The target was a SiaC family regulatory phosphoprotein domain-containing protein from Marivirga, possibly just one domain of it. The binder was a nanobody, numbered here sequentially along its chain. Everything said below about structures and binding was computed, not measured.

Target: MFRMSGTHQRPTVVIDIEKGFFEISGSSIPENPMDVFTPIFDHLNRYMEDPCPVTELHFRLDYFNTSTSKLMLDMIHKMESIKEQNGKDVKIKWFYREADDDMMEIGEDFANLCRLPIEIIPYS

Starting nanobody: EVQLVESGGGLVQAGGSLRLSCAASGSIFDDDKMGWYRQAPGKQRVVVASILGGSFTNYSNSVKGRFTISRDNAKNTVYLQMNSLKPEDTAVYYCWLFPDIRNFYWGQGTQVTVSS

Computed backbone of the complex, before any changes:
């Protein structure tokens, strides 16, 4: 339903409210991170009023900065709220390029601090 | 290592207010993300509110409009103003600090009990 096409500095964002699907991909080093994340949070906050039985959040980032990581924590927190407060299933998936050990380790760091399991998935 | 100490919890009647404080043992910077979790008996810990910088805030839907998060970096302190309290707000409230993914800190918690 909603798509934000990425640039060198901004991620591609796909949001399908009817399927409960959220994906952020590409690179996220925006000088103004709220230009990217305000639309995402607007859609996600409305979605959380009546979430699908299963919600999927996919992180498929090649690169991102520290300000992006803090806003990704907010997205993960909203997923945890869907599970705990709405009683709906949530799946969080972290995709990393197979040779990118740093991205894999960052995914595991998020998984260690998150109450929900995060599936760490390599791709080529 | 940063230590976080919560205070301001207690027993309050439904409809009442409490203000939680969280003191950090070290400096807090504008780009540090901070917030509050709560854990009710028999439930998993969930986010209540978070703040980045002076004014970028997020709230869970269950507290939006009733709770306000704020921070005072000069005092190394984050606050949670809780108004219009309900029995379902009864929980242990934990302050947290996220400077980056590798450095996530939690306090020991403060009990909030809301009676009907």
């Amino acid at each position: 339903m909603f798509r934000m096409s990425g640039t060198h500095q901004r991620p591609t964002v796909v949001i399908d409210i009817e399927k409960g699907f959220f994906e952020i991909s590409g690179s996220s080093i925006p000088e103004n991170p709220m230009d990217v994340f305000t639309p995402i949070f607007d859609h996600l906050n409305r979605y959380m009023e009546d979430p699908c039985p299963v919600t999927e959040l996919h992180f498929r980032l090649d690169y991102f900065n520290t300000s992006t990581s803090k806003l990704m924590l907010d997205m993960i927190h909203k997923m945890e709220s869907i599970k705990e407060q709405n009683g709906k299933d949530v799946k969080i998936k972290w995709f990393y390029r197979e040779a990118d050990d740093d991205m894999m380790e960052i995914g595991e760091d998020f998984a260690n601090l998150c109450r929900l399991p995060i599936e760490i998935i390599p791709y080529s | 290592e940063v230590q976080l100490v919560e205070s301001g919890g207690g027993l309050v009647q439904a409809g009442g207010s409490l203000r939680l404080s969280c003191a950090a043992s070290g400096s807090i910077f504008d780009d540090d993300k901070m917030g509050w979790y709560r854990q009710a008996p028999g439930k998993q810990r969930v986010v209540v509110a978070s703040i980045l910088g002076g004014s970028f805030t997020n709230y869970s839907n269950s507290v939006k409009g009733r709770f306000t998060i704020s921070r005072d970096n000069a005092k190394n302190t984050v606050y949670l103003q809780m108004n219009s309290l309900k029995p379902e707000d009864t929980a242990v409230y934990y302050c947290w600090l996220f400077p980056d993914i590798r450095n996530f800190y939690w306090g020991q918690g403060t009990q909030v009990t809301v009676s009907s």

The site was largely helical. At its centre, the target's D74 was held by the nanobody's K33, S50 and N58, while F98 of CDR3 lay against the target's K70 and L73. On one flank, F56 of CDR2 covered a hydrophobic patch formed by the target's M34, F41 and L71. On the other, I101, R102 and F104 of CDR3 reached the target's D109, F110 and L113. Framework residues met the target's H77, E84 and R115. Each round mutated the incumbent, the best design up to that point, and was compared with it.

The first round, F56M/F98W, was predicted to impair binding severely. The variant could not be placed reliably, so its contacts were unknown. It had removed the ring covering the target's M34, F41 and L71 and enlarged the one against K70 and L73, and either change could have spoiled the fit.

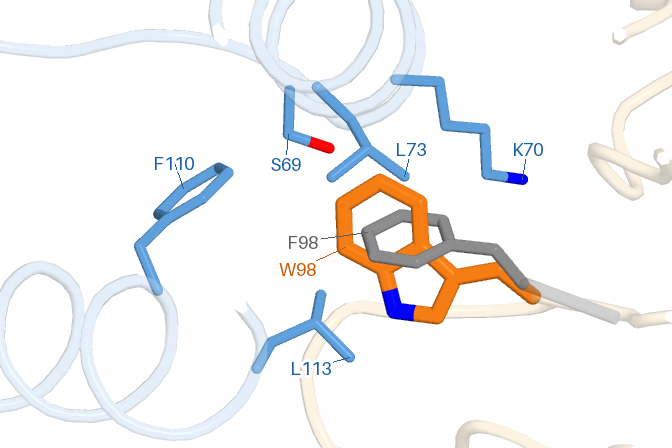
F98W beside the target's S69, K70, L73, F110 and L113, with the old side chain gray, the new one orange and target residues blue. These views use one predicted model apiece and draw its polar contacts as dashes; only those that persist from model to model count as bonds in the text.

S50T/F98Y also impaired predicted binding badly. T50 kept the hydrogen bond to the target's D74, and Y98 still lay against K70 and L73. Elsewhere, the nanobody's N58 lost its bond to D74 and I101 shifted its contacts, suggesting that the added methyl or hydroxyl had displaced the binder.

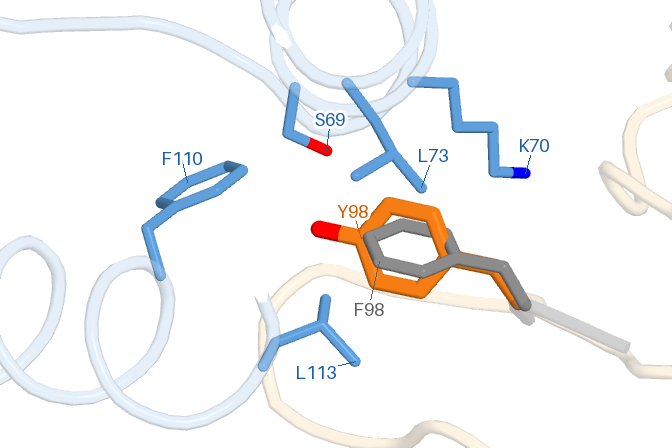
F98Y with the target's K70, L73 and neighbouring residues.

For K33R/N58L, the prediction was a large impairment, with no trustworthy pose. Both original side chains had engaged the target's D74. Leucine cannot replace asparagine's hydrogen bond, and arginine, though still positive, may have been too bulky.

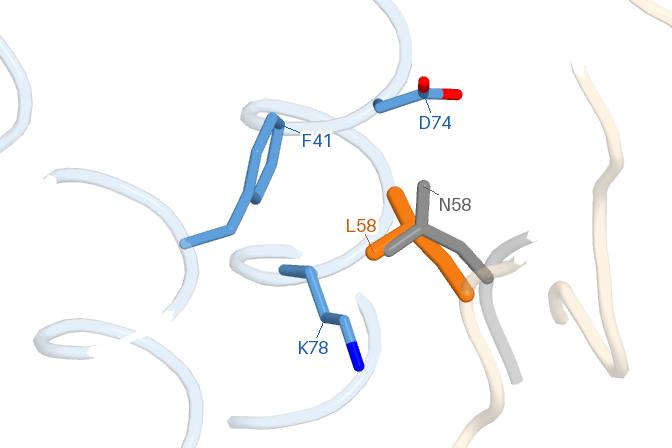
N58L near the target's F41, D74 and K78.

K33R/N58R was likewise predicted to impair binding greatly and gave no dependable complex. Extra positive charge around the target's D74 might look attractive, but the target's K70 and K78 lie close by. With K33R common to both variants, position 58 could not be judged separately.

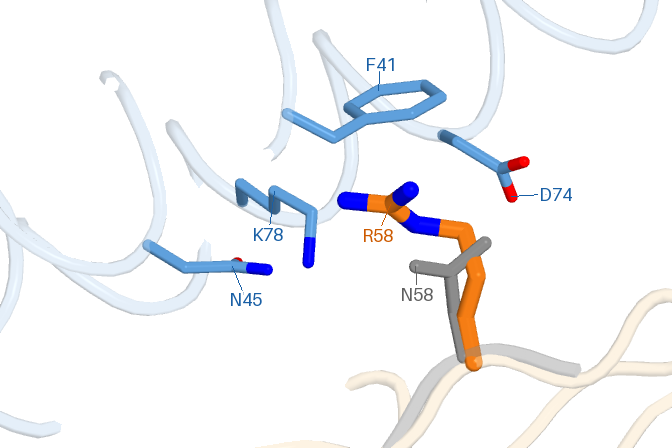
N58R, laid onto the earlier design's pose, near the target's F41, N45, D74 and K78.

I101M/R102K, in CDR3, was predicted to impair binding. Methionine reached the target's S69 but gave up L113, and lysine kept the salt bridge to D109 without arginine's close packing. Hydrophobicity and charge were conserved, so shape probably mattered.

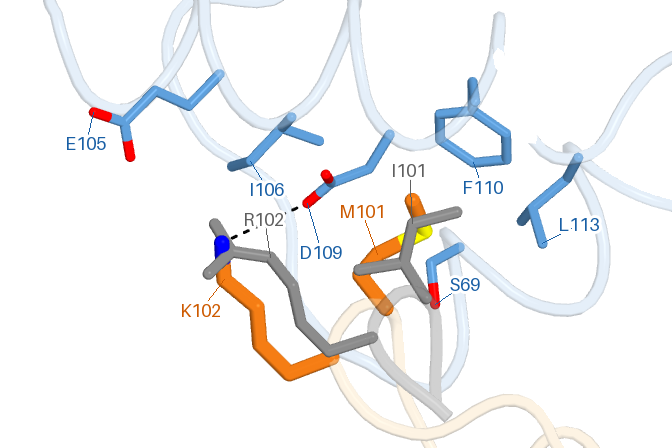
I101M/R102K facing the target's S69, D109, F110 and L113.

Next came N58Y/I101V, which impaired modelled binding. Y58 rested against the target's K78 instead of bonding to D74, whereas V101 retained isoleucine's contacts with D109, F110 and L113. The lost hydrogen bond was the likelier cause.

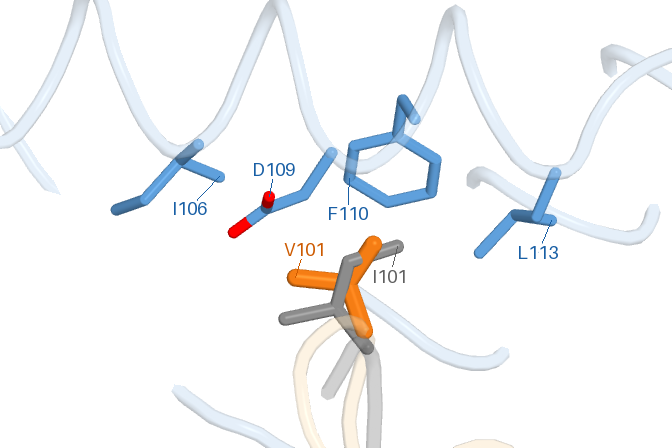
I101V beside the target's I106, D109, F110 and L113.

K33L/F56Y was predicted to improve binding and became the incumbent. L33 gave up the salt bridge to the target's D74 but stayed against K70, while Y56 kept its hydrophobic contacts and offered D74 a hydroxyl. The backbone of the nanobody's Y59 also gained a bond to the target's K78. Removing a positive charge beside K70 may have helped, although the two mutations were not separated.

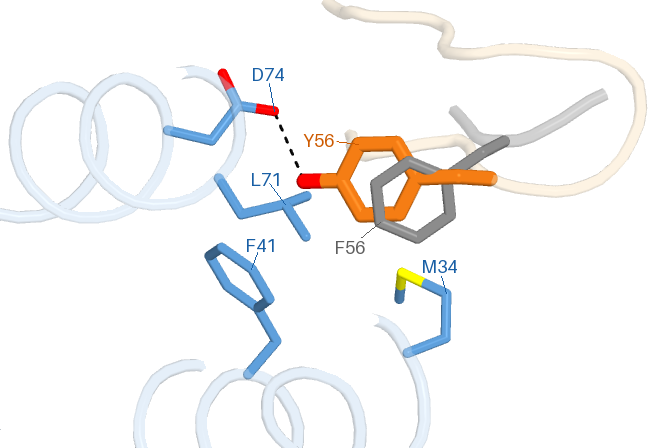
F56Y among the target's M34, F41, L71 and D74.

Against this new incumbent, F98Y/I101N impaired predicted binding. Y98 kept the old contacts, reached the target's L113 and hydrogen-bonded to S69. N101, however, left F110 and L113 and only brushed S69, I106 and D109. A polar amide seemed a poor substitute on that hydrophobic surface.

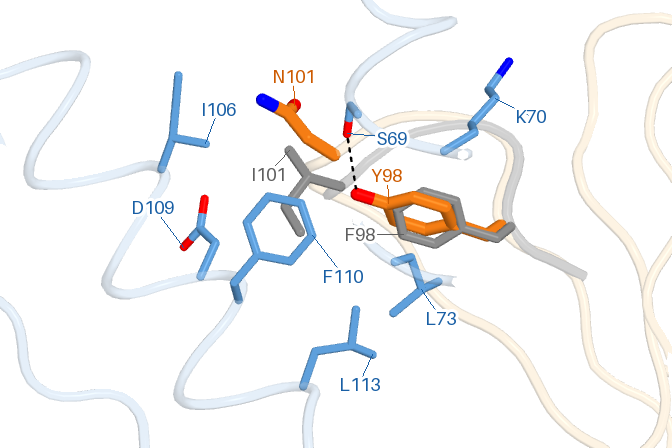
F98Y/I101N with the target's S69, K70, L73, D109, F110 and L113.

S50N/L52V brought a large predicted impairment. N50 still bonded to the target's D74, and V52 met M34 where leucine had grazed K70 and L71. The nanobody's Y56 lost L71 and its Q44 lost E84, hinting at a broader shift that the local contacts did not explain.

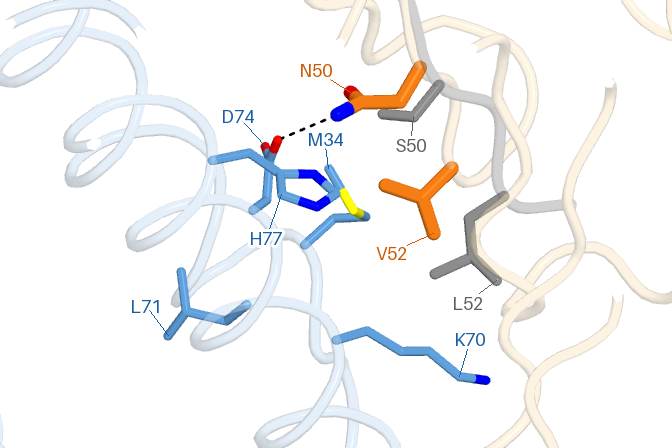
S50N/L52V near the target's M34, K70, L71 and D74.

L52I/F98E was predicted to impair binding sharply. I52 made firmer contact with the target's L71, but E98 abandoned K70 and L73 to bond with H77, which lost its packing with the nanobody's Y37. A carboxylate was probably ill suited to a place where a ring had covered leucine and the aliphatic stem of lysine.

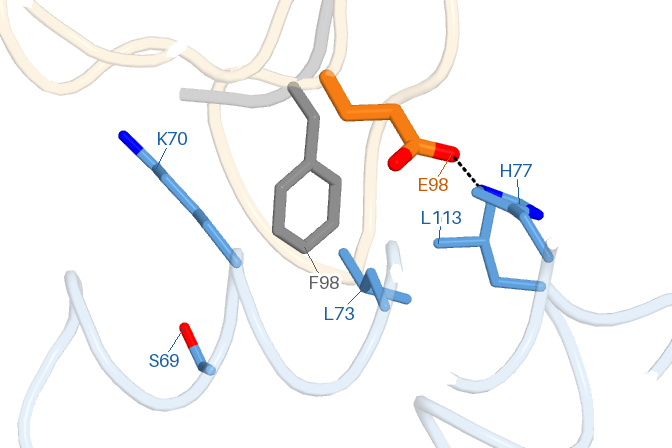
F98E among the target's K70, L73 and H77.

With N58L/F104L, predicted binding was impaired. L58 touched the target's F41 and D74 but could not make asparagine's hydrogen bonds to D74 and, in this incumbent, K78. The nanobody's Y56 lost its bond to D74 too, and the smaller L104 scarcely reached the target's L113. Both changes plausibly contributed.

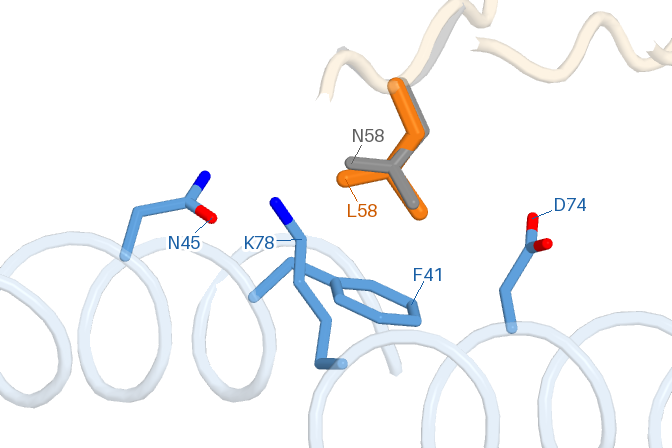
N58L beside the target's F41, N45, D74 and K78.

Y56L/Y59T was also predicted to impair binding. Leucine held only the target's M34, losing F41, L71 and the bond to D74, and T59 no longer made the backbone bond to K78. The patch appeared to need a broader side chain than leucine.

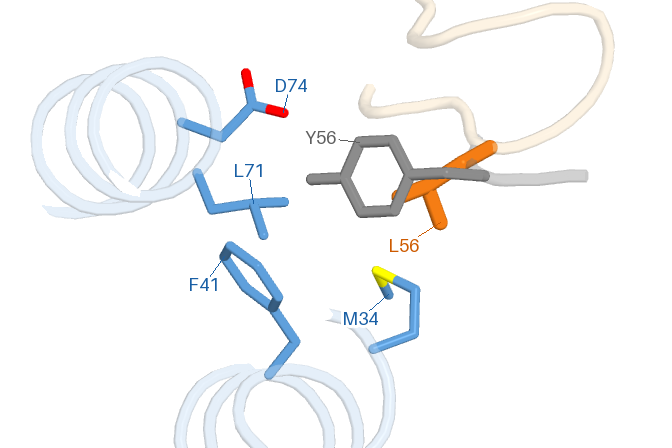
Y56L facing the target's M34, F41, L71 and D74.

N58Q/F98I impaired computed binding heavily. The longer Q58 kept the bond to the target's K78 and met F41, but bonded to N45 in place of D74. I98 made only glancing contact with K70 and L73, and the nanobody's Y37 let go of H77. Similar polarity or hydrophobicity apparently could not make up for altered reach.

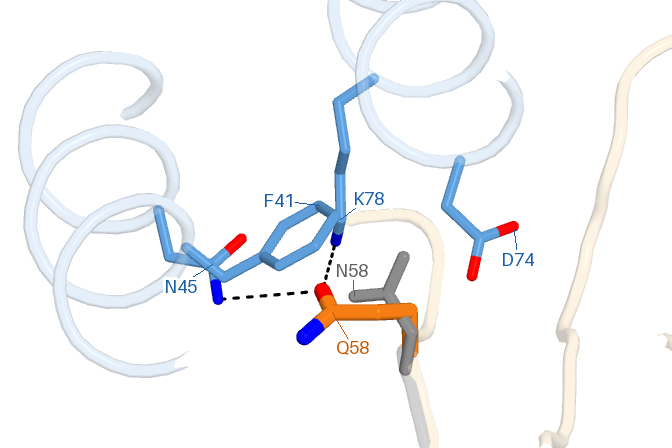
N58Q with the target's F41, N45, D74 and K78.

L33H/Y56H was predicted to impair binding. Both histidines hydrogen-bonded to the target's D74, H33 stayed against K70, and H56 still touched M34, F41 and L71. The cost may have come from burying more polar side chains, or from lost contacts between the nanobody's Q44 and Y59 and the target's E84 and K78, respectively.

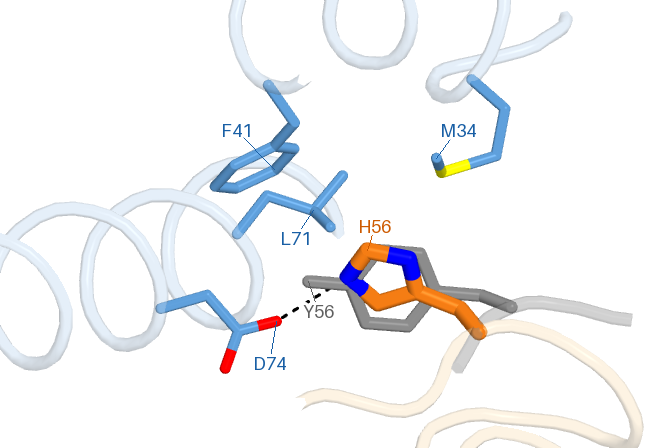
Y56H among the target's M34, F41, L71 and D74.

I28V/P99A improved predicted binding and was carried forward. Position 28 had no persistent target contact in either form, and A99, like proline, only grazed the target's T66 and K70, so direct contacts did not explain the gain. Perhaps the loops settled differently: the nanobody's D31 gained a salt bridge to K70, F98 reached S69 and R102 lay closer against D109, although Y56 lost its bond to D74.

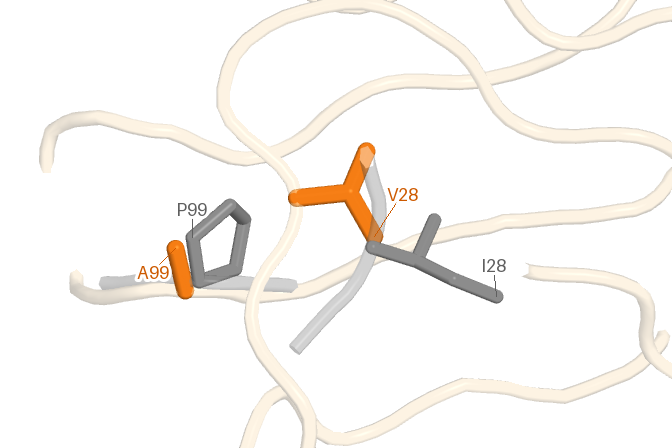
P99A and I28V, with no target residue close enough to be drawn.

Y59F/F98H was predicted to impair binding severely, and no reliable pose emerged. Y59 had bound the target's K78 through its backbone, which phenylalanine should preserve. Suspicion therefore fell on the smaller, more polar ring at 98, where phenylalanine had covered S69, K70 and L73.

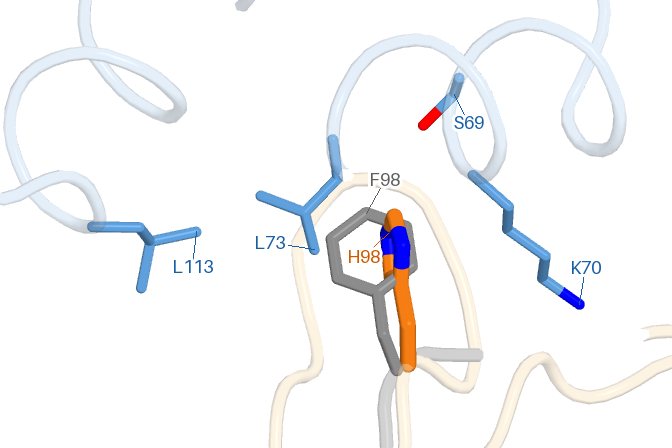
F98H near the target's S69, K70, L73 and L113.

Y56F/R102Y was predicted to improve binding and took over as incumbent. F56 held the same hydrophobic patch as tyrosine, whose hydroxyl had already lost its bond to the target's D74. Y102 stayed against D109, exchanging the salt bridge for a hydrogen bond. The nanobody's L33 also gained contact with L73 and D74, and N58 with F41, suggesting a snugger centre.

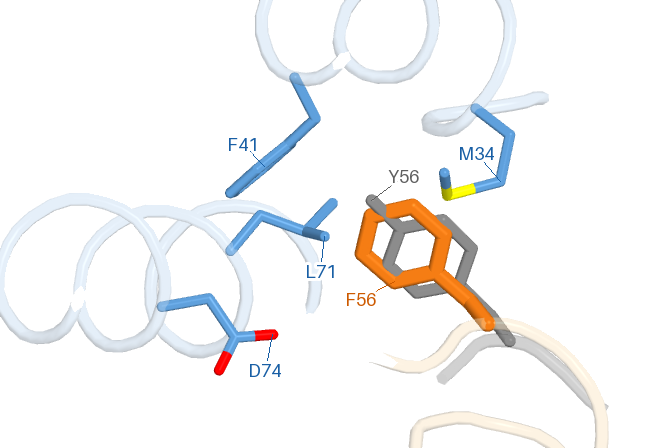
Y56F beside the target's M34, F41, L71 and D74.

I101V/Y102R left predicted binding essentially unchanged, and the incumbent stayed. V101 lost the target's F64 but kept D109, F110 and L113, while R102 restored the salt bridge to D109. Unless the changes offset each other, both positions had some latitude.

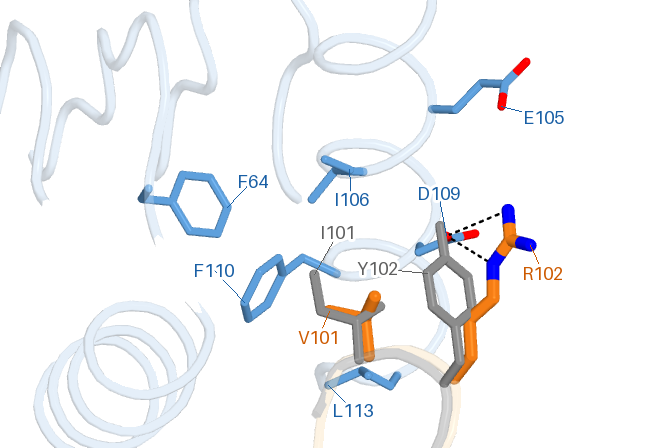
I101V/Y102R with the target's F64, D109, F110 and L113.

The best design overall carried I28V/K33L/P99A/R102Y, with position 56 back at phenylalanine. Its modelled interface was confident, and it was predicted to bind far better than the start.

Final nanobody: EVQLVESGGGLVQAGGSLRLSCAASGSVFDDDLMGWYRQAPGKQRVVVASILGGSFTNYSNSVKGRFTISRDNAKNTVYLQMNSLKPEDTAVYYCWLFADIYNFYWGQGTQVTVSS

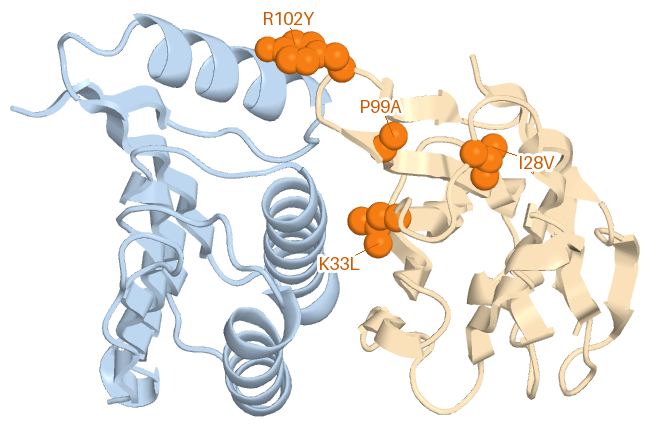
The whole final complex, with the target pale blue, the binder pale orange and the side chains that differ from the start as orange spheres.

Since mutations always came in pairs, the preferences at single positions remain inferences. The predictions favored phenylalanine at binder position 98, against the target's S69, K70 and L73; every variant that replaced it fared worse. They favored phenylalanine or tyrosine at 56 over the target's M34, F41 and L71, rather than methionine, leucine or histidine. Around the target's D74, they favored the short hydrogen-bonding side chains S50 and N58, with leucine at 33 and no need for a salt bridge.

In CDR3, the predictions favored isoleucine, or perhaps valine, at 101 against the target's F110 and L113, tyrosine or arginine at 102 for D109, and F104 beside L113. Alanine at 99 and valine at 28 helped as a pair, probably indirectly, while the unchanged framework residues Y37 and V47 held the target's H77. The changes to avoid were larger side chains at 50 or 58, arginine at 33, and polar replacements for the hydrophobic residues at 98 and 101.